The target is the AIG1-type G domain-containing protein from Ovalentaria, and the binder is a 64-residue minibinder.

Target sequence: MIVLRPSRGWIYFLSIHSRSLKGVSETPLKPADCQHIIKKAAKMSSAMHSGGGHNAFNIILLGNSGTGKSASGNTLLNAGTHQSRPAQHFFSYPSSTPVTTKCEEITVKMFERLVRVVDTPDFFYEDQPVDEEEIKACKQYCKSRQHVILLVIQLGRFTDGEAGILEKLENKFGRISDRTIILFTHGENLHCDVKQFIGERIHLKHIVEACGGRYHVFKNTSKNSRQVKELIETFEYMFPGFRTKESFPLFCCG

Starting binder, the first template: MSSEEKMEKLEELLQIMNNFFEHFDEIHEELEAQGNEEGLRELEKIFREQSEIFAEELMEILNQ

The predicted pose of the binder on its target:
Amino acid sequence: MIVLRPSRGWIYFLSIHSRSLKGVSETPLKPADCQHIIKKAAKMSSAMHSGGGHNAFNIILLGNSGTGKSASGNTLLNAGTHQSRPAQHFFSYPSSTPVTTKCEEITVKMFERLVRVVDTPDFFYEDQPVDEEEIKACKQYCKSRQHVILLVIQLGRFTDGEAGILEKLENKFGRISDRTIILFTHGENLHCDVKQFIGERIHLKHIVEACGGRYHVFKNTSKNSRQVKELIETFEYMFPGFRTKESFPLFCCG
Amino acid sequence: MSSEEKMEKLEELLQIMNNFFEHFDEIHEELEAQGNEEGLRELEKIFREQSEIFAEELMEILNQ
Repeated sequence: MIVLRPSRGWIYFLSIHSRSLKGVSETPLKPADCQHIIKKAAKMSSAMHSGGGHNAFNIILLGNSGTGKSASGNTLLNAGTHQSRPAQHFFSYPSSTPVTTKCEEITVKMFERLVRVVDTPDFFYEDQPVDEEEIKACKQYCKSRQHVILLVIQLGRFTDGEAGILEKLENKFGRISDRTIILFTHGENLHCDVKQFIGERIHLKHIVEACGGRYHVFKNTSKNSRQVKELIETFEYMFPGFRTKESFPLFCCG
Repeated sequence: MSSEEKMEKLEELLQIMNNFFEHFDEIHEELEAQGNEEGLRELEKIFREQSEIFAEELMEILNQ
């Protein structure tokens, strides 16, 4: 018989806030009651979310651990209007050790359309086996004709492990380069022109060229949403009618 | 706000909270295994900041 235990997070939350919550409502806040409600809601939520829902434009974040992938996702989310209260965010933890094991999606509204931001695990972390089921889950978001991929690379930290990242991804996902923008993070650490940084690194230059020369720089410490607006303008270039919800197949066979 | 609307908002909030707590548990377990004390302090800070937001939203729903 398996005994269900309260999560550490729930215990911490209740230990911090039990006093302020106790006298406000007749609604019970006991762990068992919360767990029952959560199980019921999770059952309904799982049935509604299959990855790649129609009418949403998918932005899929790919990249190695420690590149600022989740933080970049949060920069995108903060530029939109959240569809739930409180605003949901990805765990953005400043460690090169992978802590995310599953794809996670959060939807905001931008330019009169729903934008689904998808954070992903580091699929090729060190000697760990590739999680084929999670790659399969991530690929569902790429089946929408309305998607873009942001391949996240940290400025100033381009190593041998990142030199082959596009090839590793394409071996599992198929050709993605035509829908990919290179997203550089930690732009505040760059002391030279980004084009010069790219040009001095042959393997990085090849990755950017394979993606049509498309790149953008985020300063994830900045709260200025202009950087997101500039990235979205690149989407309009790639997908005419993005703001009008028109669908333009990028890989239509002629 | 009707009792049905209040319950629907509560269910939505509790699901959001549970997803966050599941991720917190995973990250906490990994950082403990690594002995990463600075990482644990950063995770605790993130948790406290988010948990205050959850508590405020919960209070708002329960008061209406």

The structures and outcomes below were all computed, with each complex modelled and judged at its binding interface; none was measured.

## Candidate 1: I16R + E30A

Variant I16R + E30A had a predicted target affinity lower than the template's, so the template stayed. In the template, binder Ile16 on helix 1 rested against target Gln88, and binder Glu30, further along that helix, touched target Thr97. The candidate's own contacts could not be modelled reliably. Arginine put a long, charged side chain where a compact, oily one had been, which may have hurt, but the pair was never separated.

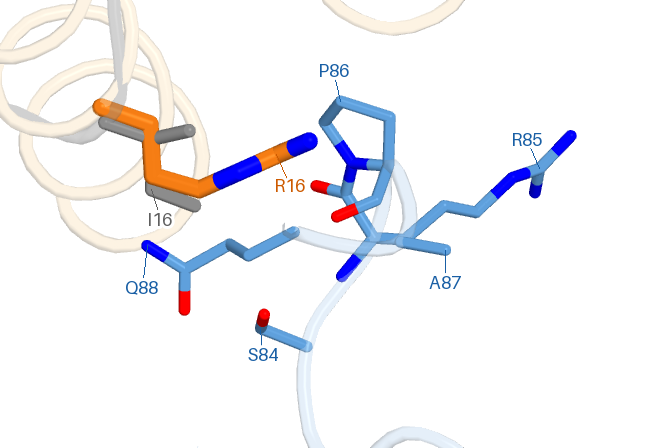
I16R laid onto the earlier design's pose, with the old side chain gray, the new one orange and target residues Ser84, Arg85, Pro86, Ala87 and Gln88 blue. In every panel, a dashed line is a polar contact in that particular model; the text goes by what most predictions agree on, which may be fewer bonds.

## Candidate 2: F20L

F20L, applied to this binder, was predicted to yield a looser binder of the target, and it was not kept. Binder Phe20, on helix 1, had packed against target Phe91. Leucine is also oily but has no aromatic ring, so a plausible cause is a poorer match to that phenylalanine. The new contacts were too uncertain to confirm it.

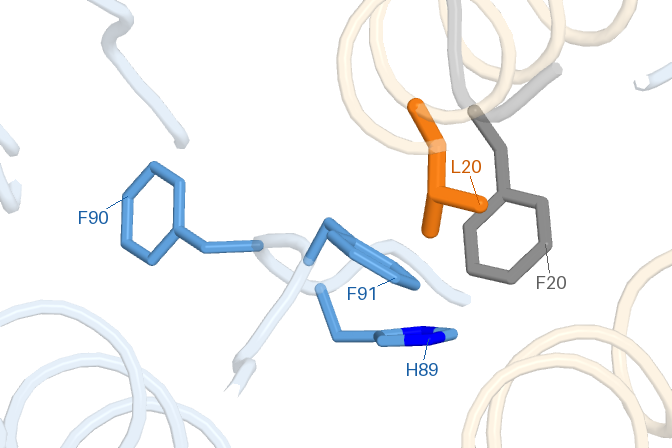
F20L beside target residues His89, Phe90 and Phe91.

## Candidate 3: G39M

For the G39M variant, predicted affinity for the target fell relative to the template, which was left unchanged. Binder Gly39, at the start of helix 2, had used its backbone to hydrogen-bond with target Tyr93. Methionine added a sizeable side chain where there had been none, and that bulk may have disturbed the close approach. No dependable model of the new contact was available.

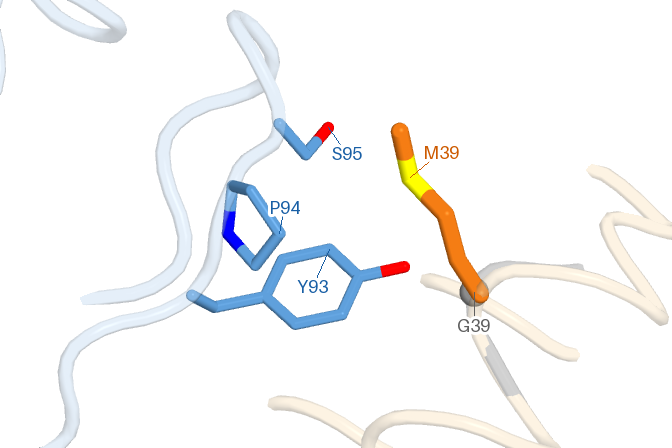
G39M laid onto the earlier design's pose, near target residues Tyr93, Pro94 and Ser95.

## Candidate 4: E11Q + I16V

The complex between the target and the E11Q + I16V variant was predicted to bind less tightly than the template, so neither change was carried forward. Binder Glu11 had only grazed target Ile37, Lys40 and Ala41, while binder Ile16 packed on target Gln88. Glutamine removed a negative charge near a lysine, and valine trimmed an oily side chain. Either loss could have contributed; the test could not tell them apart, and the resulting interface was unclear.

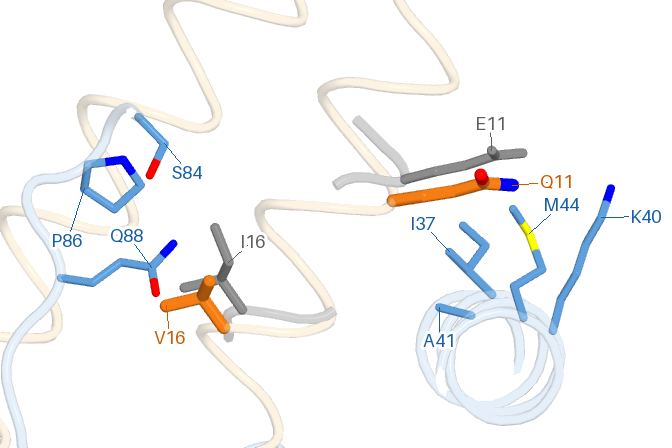
E11Q and I16V, with target residues Ile37, Lys40, Ala41, Met44, Ser84, Pro86 and Gln88.

## Candidate 5: E32D + E52D

Variant E32D + E52D also had a predicted target affinity below the template's, and the template remained in place. Binder Glu32, late in helix 1, had formed a salt bridge with target Arg8. Binder Glu52, on helix 2, made only slight contact with target His17. Aspartate keeps the negative charge on a shorter side chain, so reduced reach toward Arg8 is one possible reason. The contacts after the change were unresolved, and the two effects remained entangled.

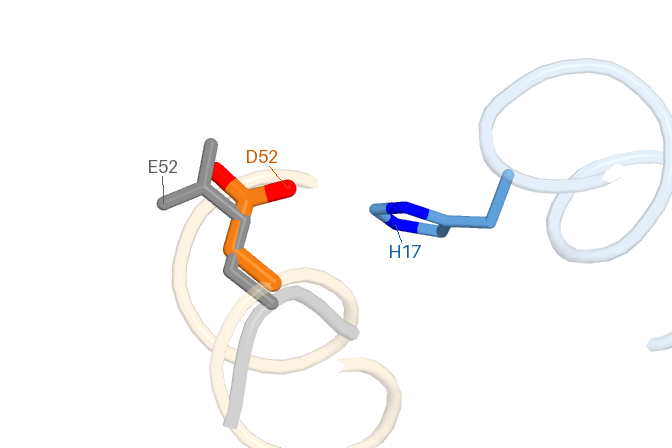
E52D beside target residue His17.

## Candidate 6: F54L

F54L was predicted to yield a looser binder than the template, and it was set aside. Binder Phe54, on helix 2, had packed against target Phe13 and Pro86. Leucine kept the oily character but lost the aromatic ring, which may have weakened the contact with Phe13. The model gave no trustworthy view of what replaced it.

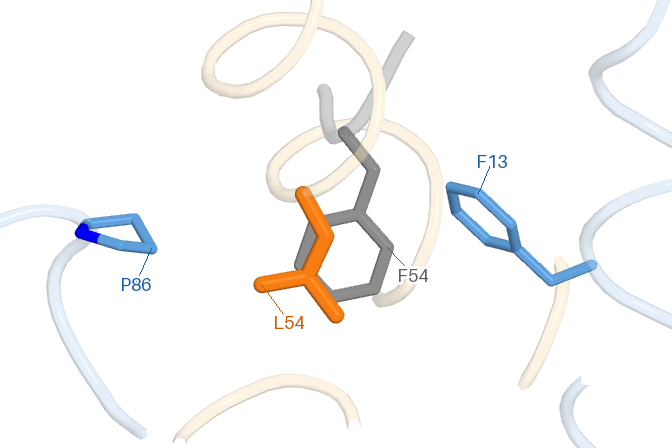
F54L with target residues Phe13 and Pro86.

## Candidate 7: E57L

For the E57L variant, computed affinity for the target fell below the template's, and glutamate was retained. Binder Glu57, on helix 2, had packed on target Arg85 and Pro86 and formed a salt bridge with Arg85. Leucine cannot make that charged contact, so its loss is a reasonable explanation, although the candidate's interface was not predicted with confidence.

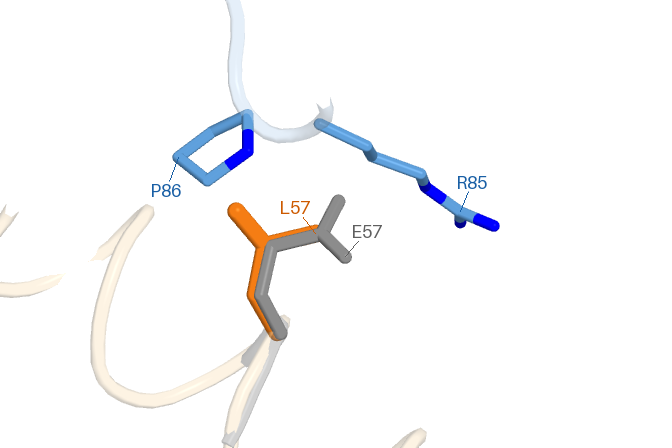
E57L laid onto the earlier design's pose, near target residues Arg85 and Pro86.

## Candidate 8: F54Y

The complex between the target and the F54Y variant was predicted to bind about as tightly as the template, so the template was not replaced. Binder Phe54 had packed on target Phe13 and Pro86; Tyr54 only brushed target Phe13, Ala87 and Gln88. The modelled pose also shifted. Binder Glu12 and Ile16 both reached target Thr81, and Ile16 met target His89, while Ile16 lost Gln88, Leu13 lost Pro86 and Leu14 lost Ile37. Those gains may have offset the losses. Tyrosine, unlike leucine, kept the ring at position 54.

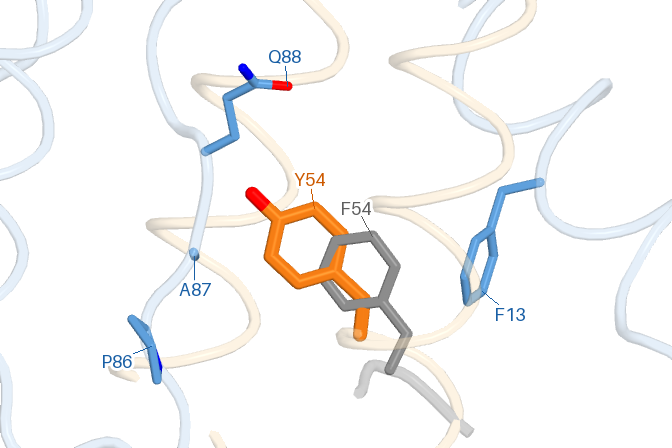
F54Y with target residues Phe13, Pro86, Ala87 and Gln88.

## Candidate 9: L13F

Variant L13F had a lower predicted target affinity than the template, which continued unchanged. Binder Leu13, on helix 1, had packed against target Pro86. Phenylalanine is oily too, but larger, and may have fitted less well there. Its actual contacts could not be established from the model.

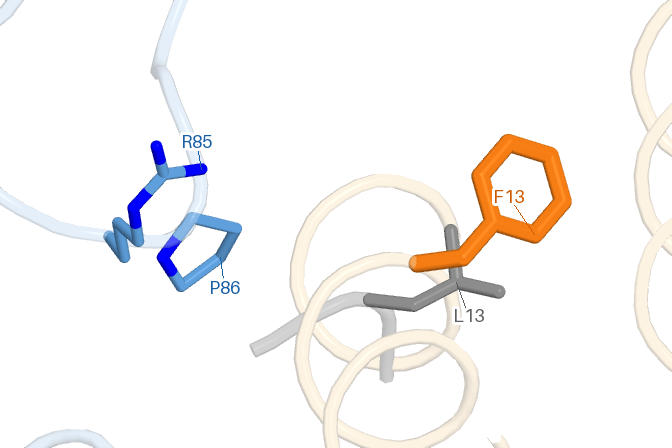
L13F near target residues Arg85 and Pro86.

## Candidate 10: Q50V + E57Q

Q50V + E57Q, applied to this binder, was predicted to yield a looser binder of the target, and both changes were dropped. Binder Gln50, on helix 2, had no steady contact with the target, whereas binder Glu57 packed on target Arg85 and Pro86 and formed a salt bridge with Arg85. Glutamine is close to glutamate in size but uncharged, so losing the charge pairing may have mattered. The model could not settle that, nor exclude a contribution from Val50.

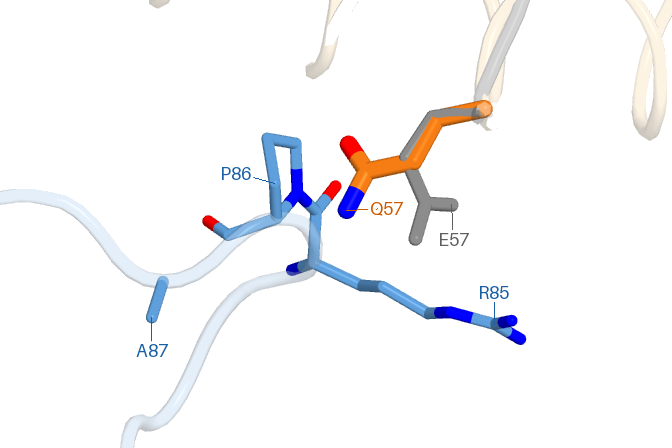
E57Q laid onto the earlier design's pose, with target residues Arg85, Pro86 and Ala87.

## Candidate 11: F21M + F54M

For the F21M + F54M variant, predicted affinity for the target fell, leaving the template as it was. Binder Phe21, on helix 1, had packed on target Gly9, Trp10 and Phe13; binder Phe54, on helix 2, had packed on target Phe13 and Pro86. Methionine is oily but not aromatic, so the loss of two rings near Phe13 is a likely factor. How much each change cost is unknown, and the new contacts were uncertain.

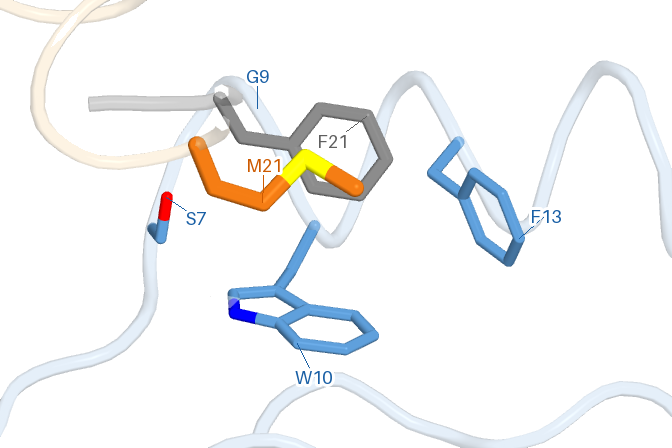
F21M with target residues Ser7, Gly9, Trp10 and Phe13.

## Candidate 12: E44D

The complex between the target and the E44D variant was predicted to bind more tightly than the template, and E44D became part of the new template. Binder Glu44, on helix 2, had barely met target Tyr12; Asp44 packed on it and formed a hydrogen bond. The shorter acid apparently suited this spot better. Nearby, binder Glu52 gained packing on target His17, while binder Arg48 lost its contact with target Ile16.

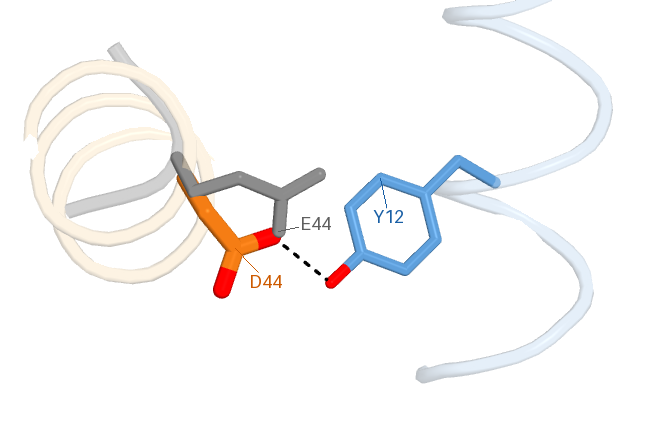
E44D beside target residue Tyr12.

## Candidate 13: E22R + I53V

Variant E22R + I53V had a predicted target affinity higher than the template's, so both changes were carried forward. Binder position 22, on helix 1, had no steady target contact before or after. On helix 2, Ile53 had packed on target Pro86, and Val53 packed on target Arg85 instead. Elsewhere, the backbone of binder Lys9 hydrogen-bonded to target Gln83, Glu11 packed on Met44 and Glu12 on Thr81. Binder Leu13 and Phe54 both lost Pro86, and Ile16 lost Gln88. These mixed contacts do not explain the gain, and neither change can be credited alone.

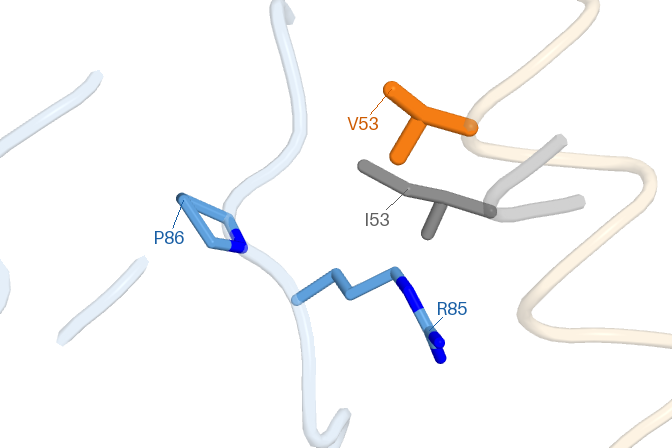
I53V near target residues Arg85 and Pro86.

## Candidate 14: L43F

L43F was predicted to yield a far looser binder than the template, and leucine was kept. Binder Leu43, on helix 2, had packed on target Phe91 while its backbone hydrogen-bonded to target Tyr93. Phe43 still packed on Phe91, but the backbone bond disappeared. So did binder Asp44's hydrogen bond to target Tyr12, Asp25's to the backbone of Gly9, and His28's packing on Arg8. A new salt bridge from Asp25 to Arg8, and packing of Glu11 on Lys40, did not make up for this. The larger side chain may have disturbed its surroundings.

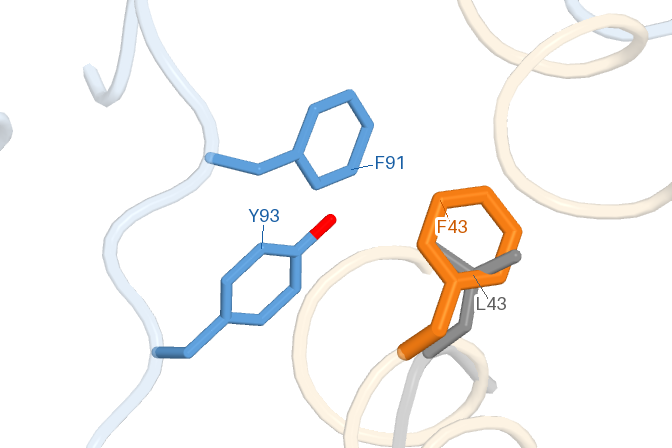
L43F with target residues Phe91 and Tyr93.

## Candidate 15: Q15I

For the Q15I variant, predicted affinity for the target rose relative to the template, and isoleucine was adopted. Binder Gln15, on helix 1, had only skimmed target Ala41, Met44, Ser45 and Met48. Ile15 packed firmly on Ala41 and Met44, a sensible match of oily surfaces. Binder Asn18 also packed on target Ala42, Asn19 hydrogen-bonded to Ser45 and His23 reached Phe90. In exchange, Glu11 lost Met44 and Glu57 lost a hydrogen bond to Ser84.

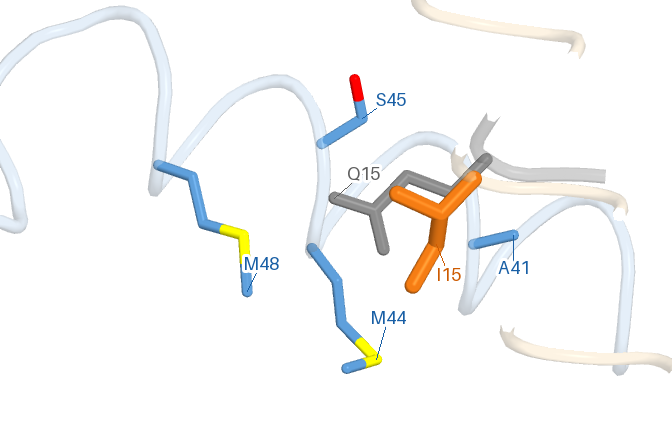
Q15I with target residues Ala41, Met44, Ser45 and Met48.

## Candidate 16: I27A

The complex between the target and the I27A variant was predicted to bind about as tightly as the template, so the change was not adopted. Binder Ile27, on helix 1, had packed on target Phe91, and the smaller Ala27 still did. Binder Glu11 regained Met44, Glu42 hydrogen-bonded to Ser95 and Leu43 packed on Tyr93. Against that, Asn18 lost Ala42, Asp44 lost its packing on Tyr12 and Met59 lost Ser20. The retained oily contact may explain the small effect.

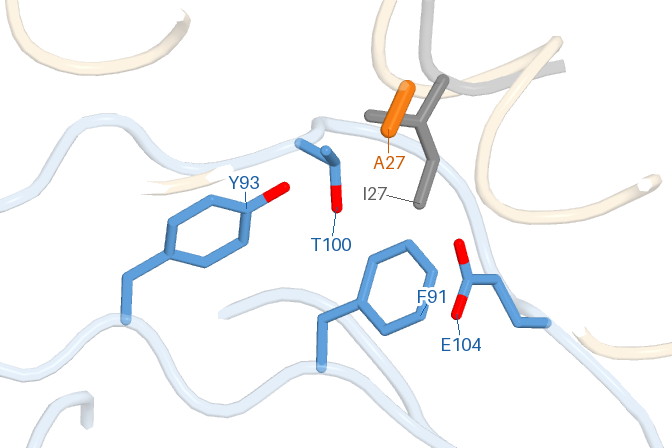
I27A with target residues Phe91, Tyr93, Thr100 and Glu104.

## Candidate 17: M7E + N19S

Variant M7E + N19S had a predicted target affinity above the template's, and both changes were accepted. On helix 1, binder Met7 had packed on target Leu29 and Ile37; Glu7 instead packed on Lys40 and formed a salt bridge with it. Binder Asn19 had hydrogen-bonded to target Ser45, whereas the Ser19 side chain bonded to the backbone of Thr107 and packed there. The pose shifted, bringing salt bridges from binder Glu8 to Lys245 and Glu12 to Lys109. Contacts from Lys9 to Gln83, and from Glu12 to Thr81 and His82, were lost. Added charge pairing may have helped, but the changes were not tested separately.

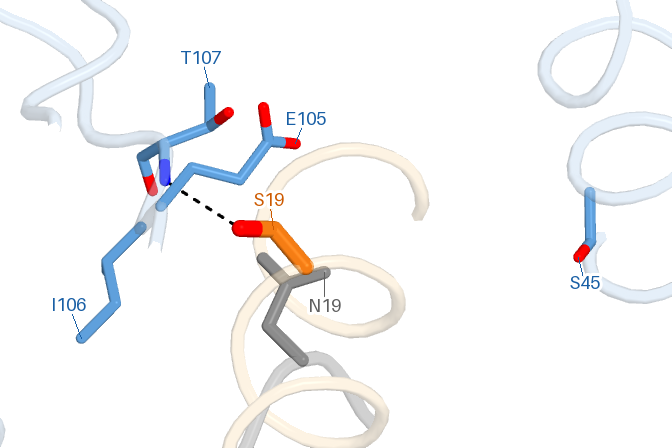
N19S with target residues Ser45, Glu105, Ile106 and Thr107.

## The final design

The last template was the best overall, predicted to bind far better than the start. It carried M7E, Q15I, N19S, E22R, E44D and I53V.

Final binder: MSSEEKEEKLEELLIIMNSFFRHFDEIHEELEAQGNEEGLRELDKIFREQSEVFAEELMEILNQ

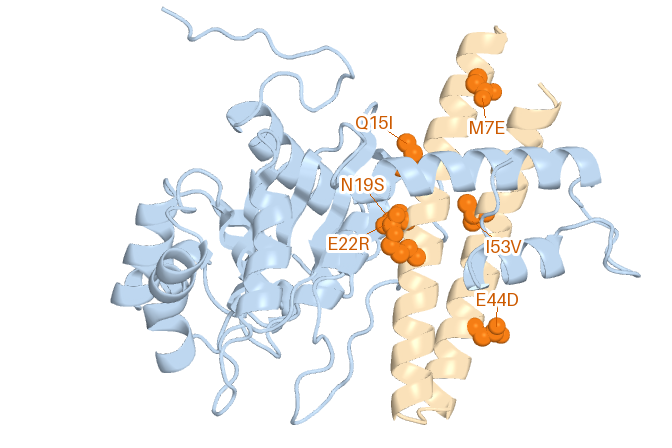
The whole final complex, with the target pale blue, the binder pale orange and the side chains that differ from the start shown as orange spheres.

## What this target wants from a binder

The predictions favor acids at the start of helix 1, where binder Glu7, Glu8, Glu11 and Glu12 face target Lys40, Lys245 and Lys109. Next to them, an oily side chain at position 15 suits target Met44.

They also favor aromatic rings around target Phe13. Binder Phe21 and Phe54 both pack there, and at position 54 only tyrosine matched phenylalanine; leucine lowered the prediction, as did methionine alongside F21M. Phe20 is best kept as well. Position 27 is more forgiving, since alanine did about as well as isoleucine.

Acid length depends on place. Aspartate at 44 suits target Tyr12, while glutamate at 32 pairs with target Arg8, though its shortening was tested only alongside E52D. Glu57 is worth keeping, but the reason is less certain: its early salt bridge to Arg85 is absent from the final model, where it packs on His82.

What to avoid is extra bulk at positions 13, 39 and especially 43. Changes to Ile16 also look risky, although both were tested with a partner. The benefits of the 22 and 53 pair, and of the 7 and 19 pair, are best treated as joint effects.